The starting design is a nanobody modelled against a bacterial transcriptional regulator of the XRE family.

Target sequence: MKKTIPGWDDTRITSSSGNIFVDLGFDEAEAQIMAMRVELMVSIEKHIAAQGWTQAEAAKRLGITQPRVSKLKKGAWDEFSVDMLLTLAARAGLHPELRLAA

Starting nanobody: QWQLVESGGGLVQAGGSLRLSCTASGRTDGYYGMGWYRQTAGNEREWVAFIIYDGRIIYADSVKGRFTISRDNAKNTVYLQMNSLKPEDTAVYYCALLVMSVARGGLEFYWGQGTPVTVSS

The predicted pose of the binder on its target:
């Protein structure tokens, strides 16, 4: 359950710059990488849930161990590089695409 | 499901010190970090200090060298040691918990009820 402070807009804090890590004062390049890791992990977790996979099934499809799937789901994203997350997304059938915004 | 209990506020003279604490309870999956924001009368809220899950600590420029954030993982508690307090530090201090949530599609904040801090000149 989420506690909301009166007069505060959770969306404003979360999206004031479009990247929470920039809002927290991280270096902009690092903030972009951190945001990409979050997005990839969320997408993979959403896909696992949408497919109805157990952790054992997810591990098999992703080509990693069940403890590794558990770490992914728990948000241990510093243990997963962008390269690794793209690989997992591809194995899950998500067809990842990389675009650079001008 | 998430509960944040803050304590440690009050009234102190300029130059004094206070220590805030915040304990999180409930679900612990998706933990990303904890920290403090503050809001002064007539102004927008601002972040103060944050410690993320890997131990990195980030301070707002206005508090660097005066405030120290720390974490006691055994108690699931973060502390904000506030030294050399100034009248400008007068605010309501909010504990903030940052969580990754699949249901919400990303990171989101959970907030405490707020702890008033008054620094008199």
């Amino acid at each position: 359950m989420k506690k909301t402070i009166p007069g505060w807009d959770d969306t404003r804090i979360t999206s004031s710059s479009g990247n929470i890590f920039v809002d927290l004062g991280f270096d902009e390049a690092e903030a972009q990488i951190m945001a990409m890791r979050v997005e990839l992990m969320v997408s993979i977790e959403k896909h696992i849930a949408a497919q109805g996979w157990t952790q054992a099934e997810a591990a098999k499809r992703l080509g990693i161990t069940q403890p590794r799937v558990s770490k992914l789901k728990k948000g241990a994203w510093d243990e997963f590089s962008v390269d690794m997350l793209l690989t997992l997304a591809a194995r899950a059938g998500l067809h990842p695409e990389l675009r650079l915004a001008a | 499901q998430w509960q944040l209990v803050e304590s440690g506020g009050g009234l102190v003279q300029a130059g004094g010190s206070l220590r805030l604490s915040c304990t999180a309870s409930g679900r612990t999956d998706g933990y990303y970090g904890m920290g403090w924001y503050r809001q002064t009368a007539g102004n927008e809220r601002e972040w103060v200090a944050f410690i993320i899950y890997d131990g990195r600590i980030i301070y707002a420029d206005s508090v660097k060298g005066r405030f120290t954030i720390s974490r006691d993982n055994a108690k699931n508690t973060v502390y904000l040691q506030m030294n050399s307090l100034k009248p400008e530090d007068t605010a309501v201090y909010y504990c903030a918990l940052l969580v990754m949530s699949v249901a919400r599609g990303g990171l989101e904040f959970y907030w405490g009820q707020g702890t008033p801090v008054t620094v008199s000149s």

Numbering runs sequentially along each chain, not by an antibody scheme. CDR1 rests on target Phe21 and Trp77, while CDR2 covers target Leu24, Phe26 and Glu30. CDR3 spreads over a largely hydrophobic surface that includes target Ile20, Val38 and Met41, and several framework residues also join the interface. All structures and binding outcomes here come from a model, not from measurement. Each design mutates the best nanobody so far, called the incumbent.

## Design 1: p.Ile58Phe

Ile58 in CDR2 lies against target Phe26. With p.Ile58Phe, the predicted complex weakens. No reliable pose emerges, so excess bulk is only a possible explanation.

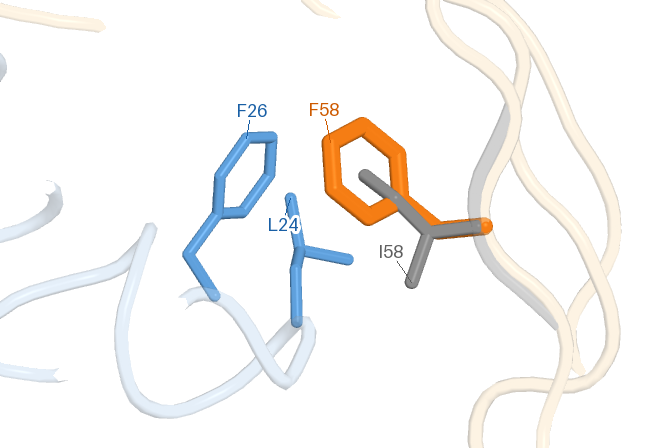
Close-up of p.Ile58Phe overlaid on the earlier pose, with the old side chain gray, the new one orange, and target Leu24 and Phe26 blue. In every panel, a dashed line is a polar contact in that particular model; the text goes by what most predictions agree on, which may be fewer bonds.

## Design 2: p.Tyr32Phe

Tyr32 in CDR1 contacts target Phe21 and Trp77. The p.Tyr32Phe variant is predicted to bind more favorably and becomes the incumbent. The ring keeps both partners, suggesting that this hydrophobic patch prefers it without the hydroxyl, which is costly to bury unpaired.

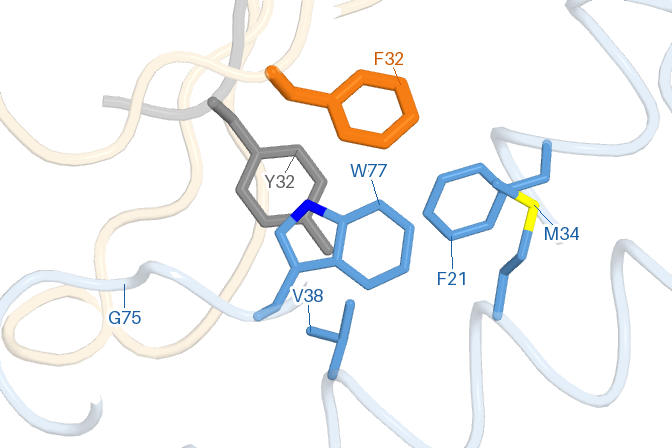
p.Tyr32Phe among target Phe21, Met34 and Trp77.

## Design 3: p.Phe32Val

Valine replaces the ring resting on target Phe21 and Trp77. Predicted affinity is similar, and the incumbent keeps Phe32. Val32 reaches only Trp77, and the backbone hydrogen bond between binder Gly30 and target Lys74 disappears. Being nonpolar may matter more here than being aromatic.

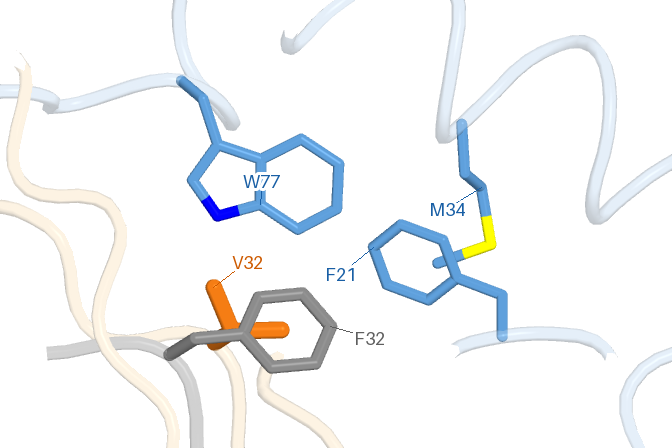
p.Phe32Val beside target Phe21, Met34 and Trp77.

## Design 4: p.Gly105Met

Gly105 in CDR3 only grazes target Val42. With p.Gly105Met, the modelled complex holds about as before, so glycine stays. Methionine lies against target Val42 and Lys46, but ordering such a flexible side chain may offset what it gains.

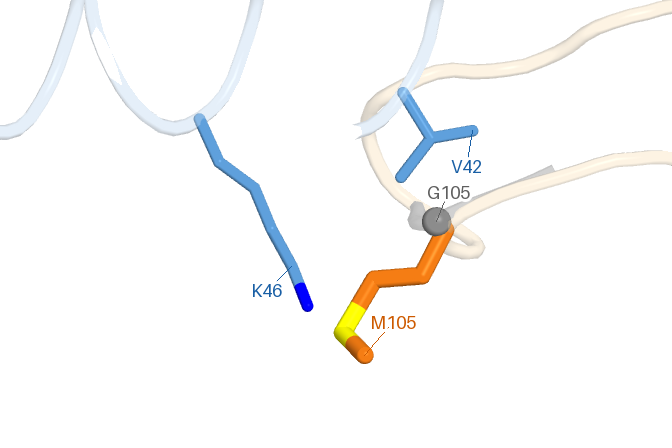
p.Gly105Met with target Val42 and Lys46.

## Design 5: p.Arg56Tyr and p.Val102Pro

Arg56 in CDR2 forms a salt bridge with target Glu30, and Val102 in CDR3 touches target Glu45. The double mutant is predicted to bind far less favorably than the incumbent, and its placement is uncertain. Tyrosine removes the charge and proline restricts the backbone, so either or both could be responsible.

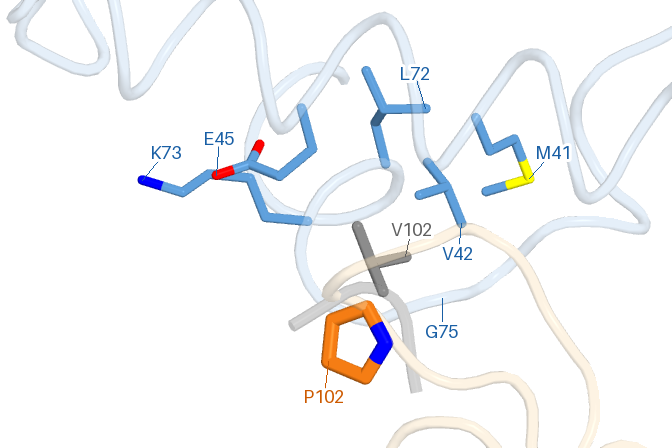
p.Val102Pro overlaid on the earlier pose, near target Met41, Glu45 and Lys73.

## Design 6: p.Tyr110Leu

Tyr110 in CDR3 has no lasting contact with the target. Predicted affinity for p.Tyr110Leu is similar to the incumbent's, and the mutation is not kept. Leucine reaches target Trp8, apparently to little benefit.

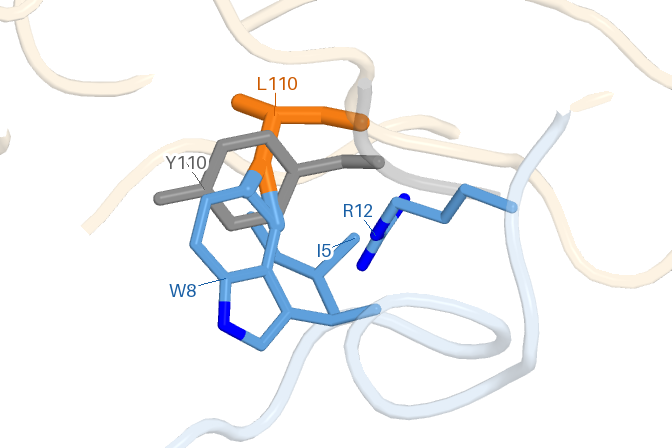
p.Tyr110Leu near target Ile5, Trp8 and Arg12.

## Design 7: p.Tyr110Arg

The same unengaged tyrosine becomes a positively charged arginine. This leaves the computed complex about as strong as before, so Tyr110 remains. Arg110 forms a salt bridge with target Asp9, which may only repay the cost of drawing both charges away from water.

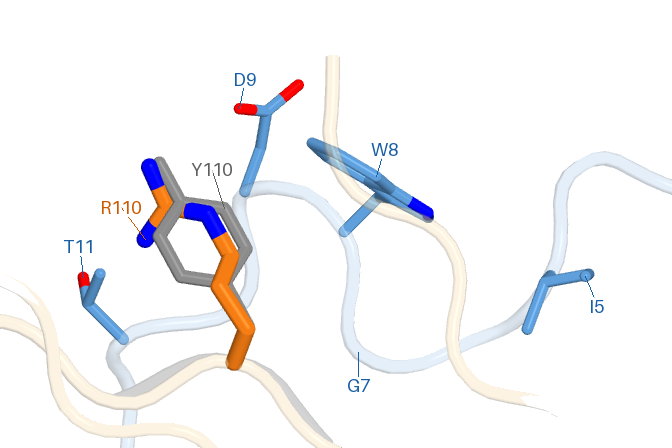
p.Tyr110Arg near target Trp8, Asp9 and Thr11.

## Design 8: p.Phe32Asp and p.Gly106Asn

Phe32 sits on target Phe21 and Trp77, while Gly106 in CDR3 brushes target Val38 and Val42. Computed binding is far less favorable than the incumbent's, with no trustworthy pose. A carboxylate in a hydrophobic patch is a plausible cause, but asparagine could also crowd CDR3, and the two effects cannot be separated.

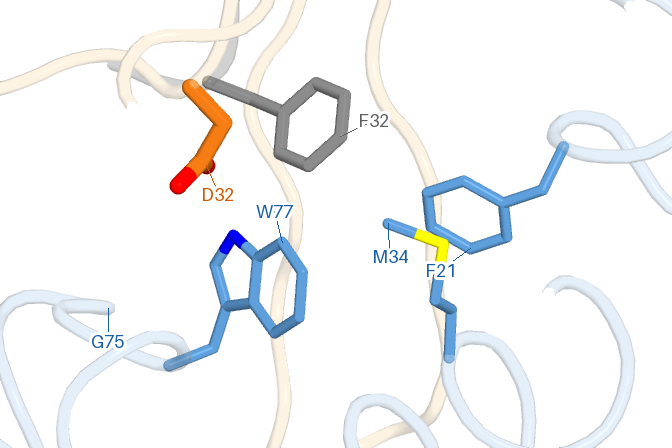
p.Phe32Asp overlaid on the earlier pose, with target Phe21, Met34 and Trp77.

## Design 9: p.Ile58Asn

In the incumbent, Ile58 contacts target Gly25 and Phe26. Predicted affinity for p.Ile58Asn is far higher, making it the new incumbent. The pose shifts, and Asn58 hydrogen-bonds to the backbone of target Leu24 while still touching Gly25. Binder Phe109 also picks up target Trp8. A small polar side chain probably helps by satisfying a backbone group that isoleucine cannot.

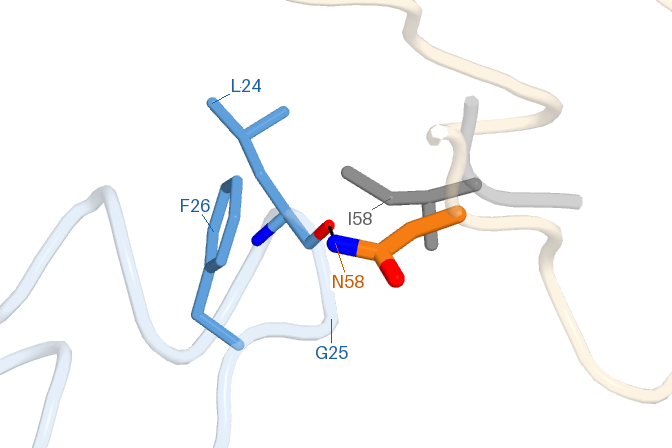
p.Ile58Asn beside target Leu24, Gly25 and Phe26.

## Design 10: p.Asn58Trp

Tryptophan replaces the asparagine bonded to the backbone of target Leu24. Owing to this mutation, the predicted complex weakens greatly. Trp58 covers target Gly25 and Phe26, but the hydrogen bond is gone and the nanobody moves, costing binder Tyr37 and Trp47 contacts with this stretch. Bulk seems a poor substitute for that bond.

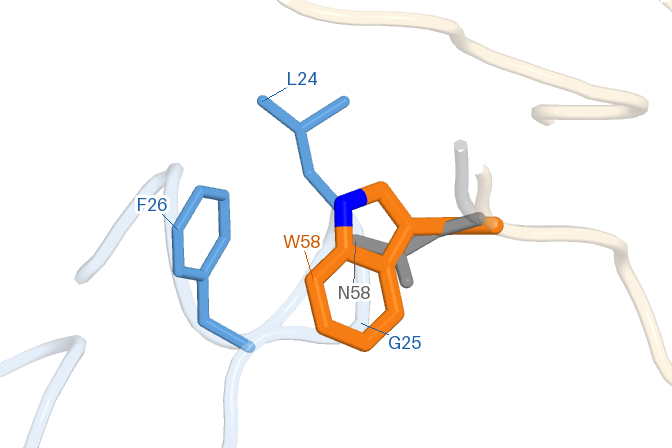
p.Asn58Trp beside target Leu24, Gly25 and Phe26.

## Design 11: p.Tyr110Phe

Tyr110, still without a steady partner, loses its hydroxyl. The variant is expected to bind about as favorably as the incumbent and is not retained. Phe110 touches target Ile5, while binder Tyr37 loses target Leu24. Position 110 looks broadly tolerant.

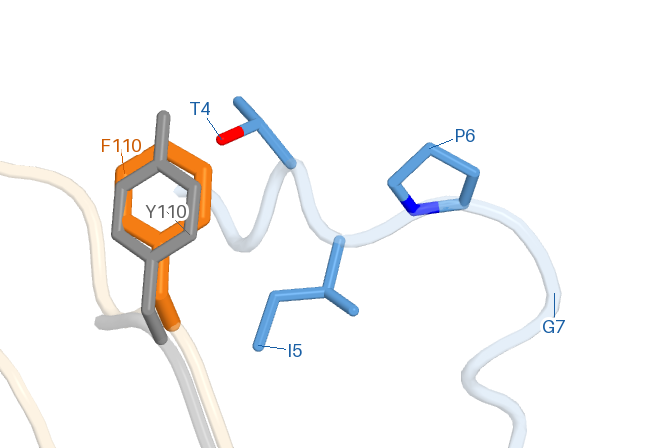
p.Tyr110Phe near target Thr4, Ile5 and Pro6.

## Design 12: p.Phe109His

Phe109 in CDR3 nestles among target Trp8, Ile13 and Ile20. Predicted affinity for p.Phe109His is far lower than the incumbent's. In a shifted pose, histidine keeps only Ile20, and binder Tyr37 loses target Ile13 and Leu24. The smaller, more polar ring probably matches this greasy surface poorly.

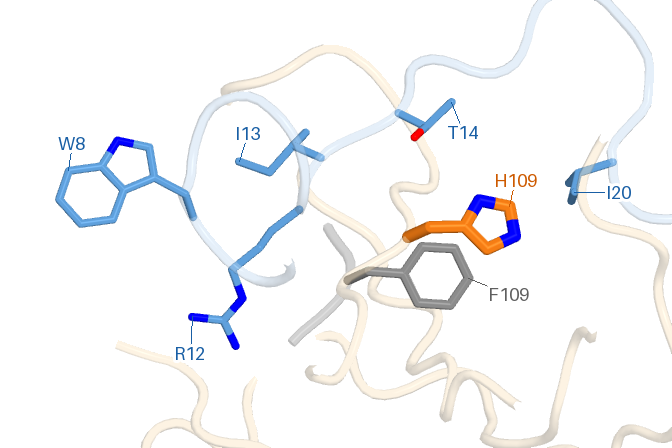
p.Phe109His with target Trp8, Ile13 and Ile20.

## Design 13: p.Phe32Tyr

Phe32, now touching target Phe21, Met34 and Trp77, regains its hydroxyl. With this reversion, the modelled complex weakens sharply. Tyr32 keeps both aromatic partners but loses Met34, and binder Tyr37 leaves target Leu24. This supports a preference for a nonpolar side chain, with Asn58 present too.

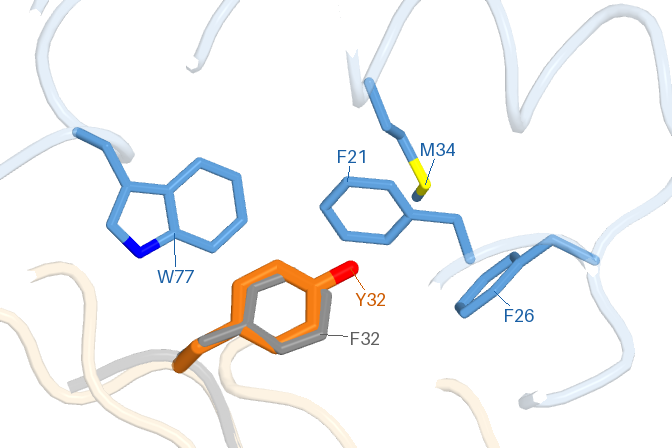
p.Phe32Tyr among target Phe21, Phe26, Met34 and Trp77.

## Design 14: p.Arg56Met

Arg56, the salt-bridge partner of target Glu30, now changes alone. The p.Arg56Met variant is predicted to bind far less favorably than the incumbent. Methionine settles against target Phe26 and the pose shifts. Because it keeps a long side chain but lacks the charge, the missing salt bridge is the likely cause.

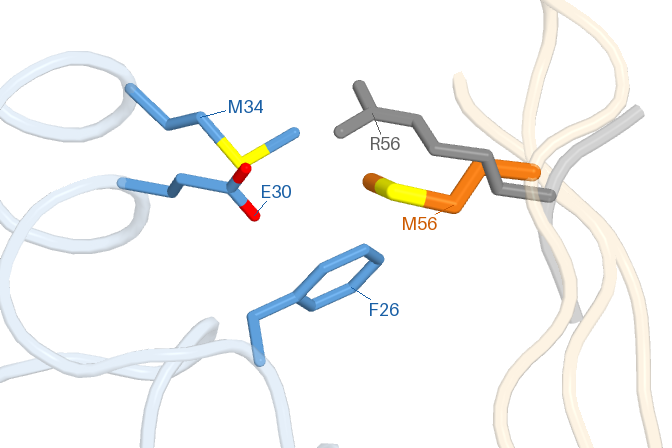
p.Arg56Met with target Phe26, Glu30 and Met34.

## Design 15: p.Tyr53Ile and p.Asn58Thr

Tyr53 in CDR2 contacts target Trp77 and Asp78, while Asn58 bonds to the backbone of target Leu24 and touches Gly25. Predicted affinity is higher, and both mutations enter the incumbent. Ile53 retains only Asp78, whereas Thr58 keeps its predecessor's contacts and adds target Phe26. As the pose shifts, binder Arg56 gains target Phe26 and Met34, though it also nears the like-charged target Arg37. Threonine may usefully combine hydrogen bonding with nonpolar contact, but neither mutation can be credited alone.

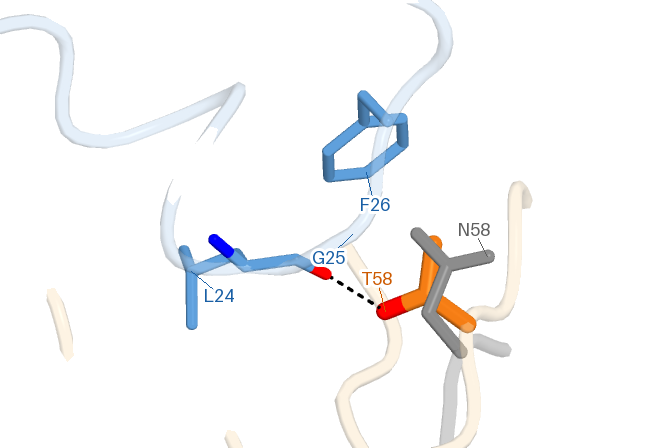
p.Asn58Thr beside target Leu24, Gly25 and Phe26.

## Design 16: p.Val102Thr and p.Phe109Trp

Val102 touches target Glu45, and Phe109 now contacts only target Ile20. With both mutations, the predicted complex holds about as before, so neither is kept. Thr102 adds target Met41 and a hydrogen bond to the backbone of target Lys73, while Trp109 spans target Trp8, Ile20 and Leu24. The contacts do not explain why this brings no gain.

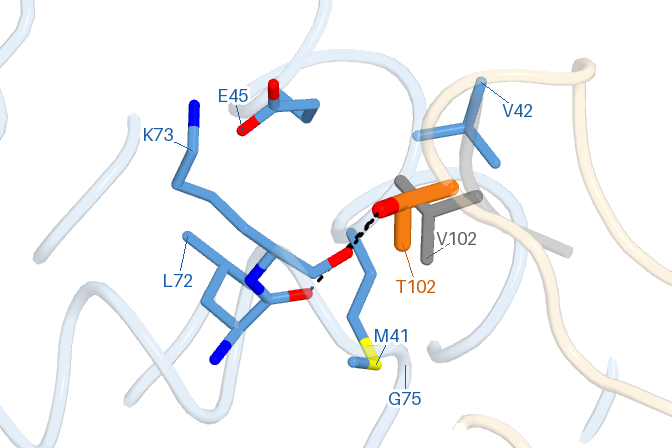
p.Val102Thr near target Met41, Glu45 and Lys73.

## Design 17: p.Thr58Ile and p.Met100Phe

Thr58 bonds to the backbone of target Leu24, and Met100 in CDR3 lies on target Val38, Met41 and Gly75. Computed binding is far less favorable than the incumbent's. Phe100 adds target Val42 and Trp77, while Ile58 touches target Leu24 and Phe26 without the hydrogen bond. Losing that bond fits the earlier results at position 58, although the rigid phenylalanine may contribute.

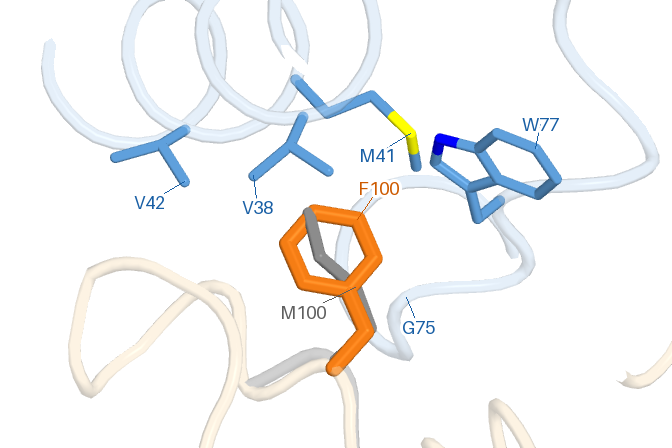
p.Met100Phe among target Val38, Met41, Val42, Gly75 and Trp77.

## Design 18: p.Phe109Leu

Leucine replaces the ring resting on target Ile20. Predicted affinity is far lower than the incumbent's. The pose shifts, and Leu109 merely skims target Thr11, Arg12 and Ile13. Together with the histidine result, this suggests a need for both size and hydrophobicity.

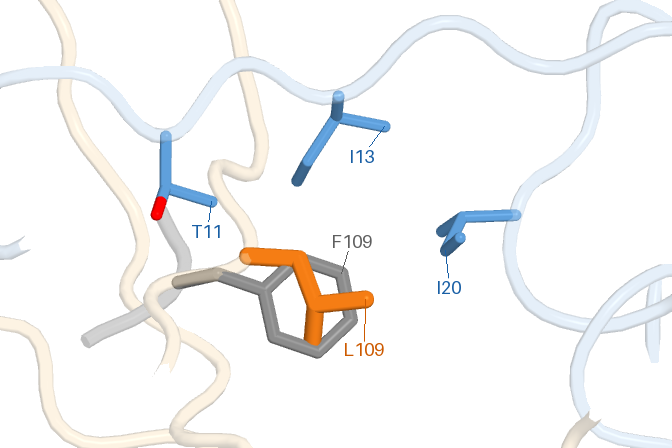
p.Phe109Leu near target Thr11, Ile13 and Ile20.

## What the predictions favor

Design 15 is the best overall. It carries p.Tyr32Phe, p.Tyr53Ile and p.Ile58Thr relative to the start, has a confidently modelled interface, and is predicted to bind far better.

Its sequence: QWQLVESGGGLVQAGGSLRLSCTASGRTDGYFGMGWYRQTAGNEREWVAFIIIDGRITYADSVKGRFTISRDNAKNTVYLQMNSLKPEDTAVYYCALLVMSVARGGLEFYWGQGTPVTVSS

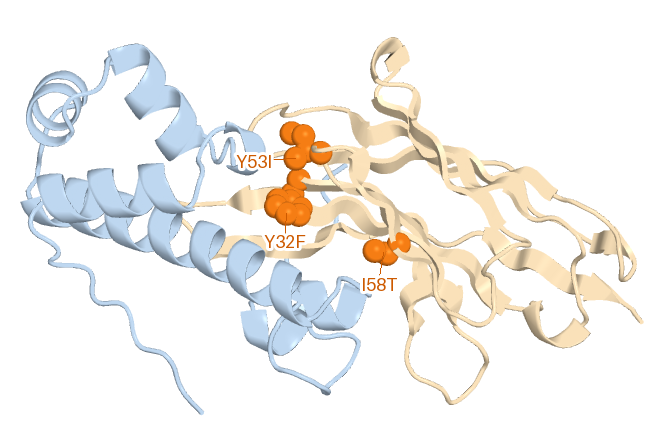
The whole final complex, with the target pale blue, the nanobody pale orange, and side chains that differ from the start as orange spheres.

In CDR2, the predictions favor a small hydrogen-bonding residue, asparagine or threonine, at binder position 58 facing the backbone of target Leu24. They also favor arginine at 56, opposite target Glu30.

Binder position 32 does best with a nonpolar side chain against target Trp77, and phenylalanine and valine are comparable. Position 109 favors a large hydrophobic ring against target Ile20: phenylalanine, or tryptophan, which is seen only alongside p.Val102Thr. Binder Tyr37, Trp47, Phe50 and Ile52 cover target Leu24 to Phe26, and binder Met100 and Leu107 cover target Val38, though none is tested alone.

The models argue against bulky or purely hydrophobic residues at 58, an uncharged residue at 56, tyrosine and possibly aspartate at 32, and histidine or leucine at 109. Extra contacts from 105 and 110 bring no predicted gain, so matching the chemistry at the sensitive positions appears more useful than enlarging the interface.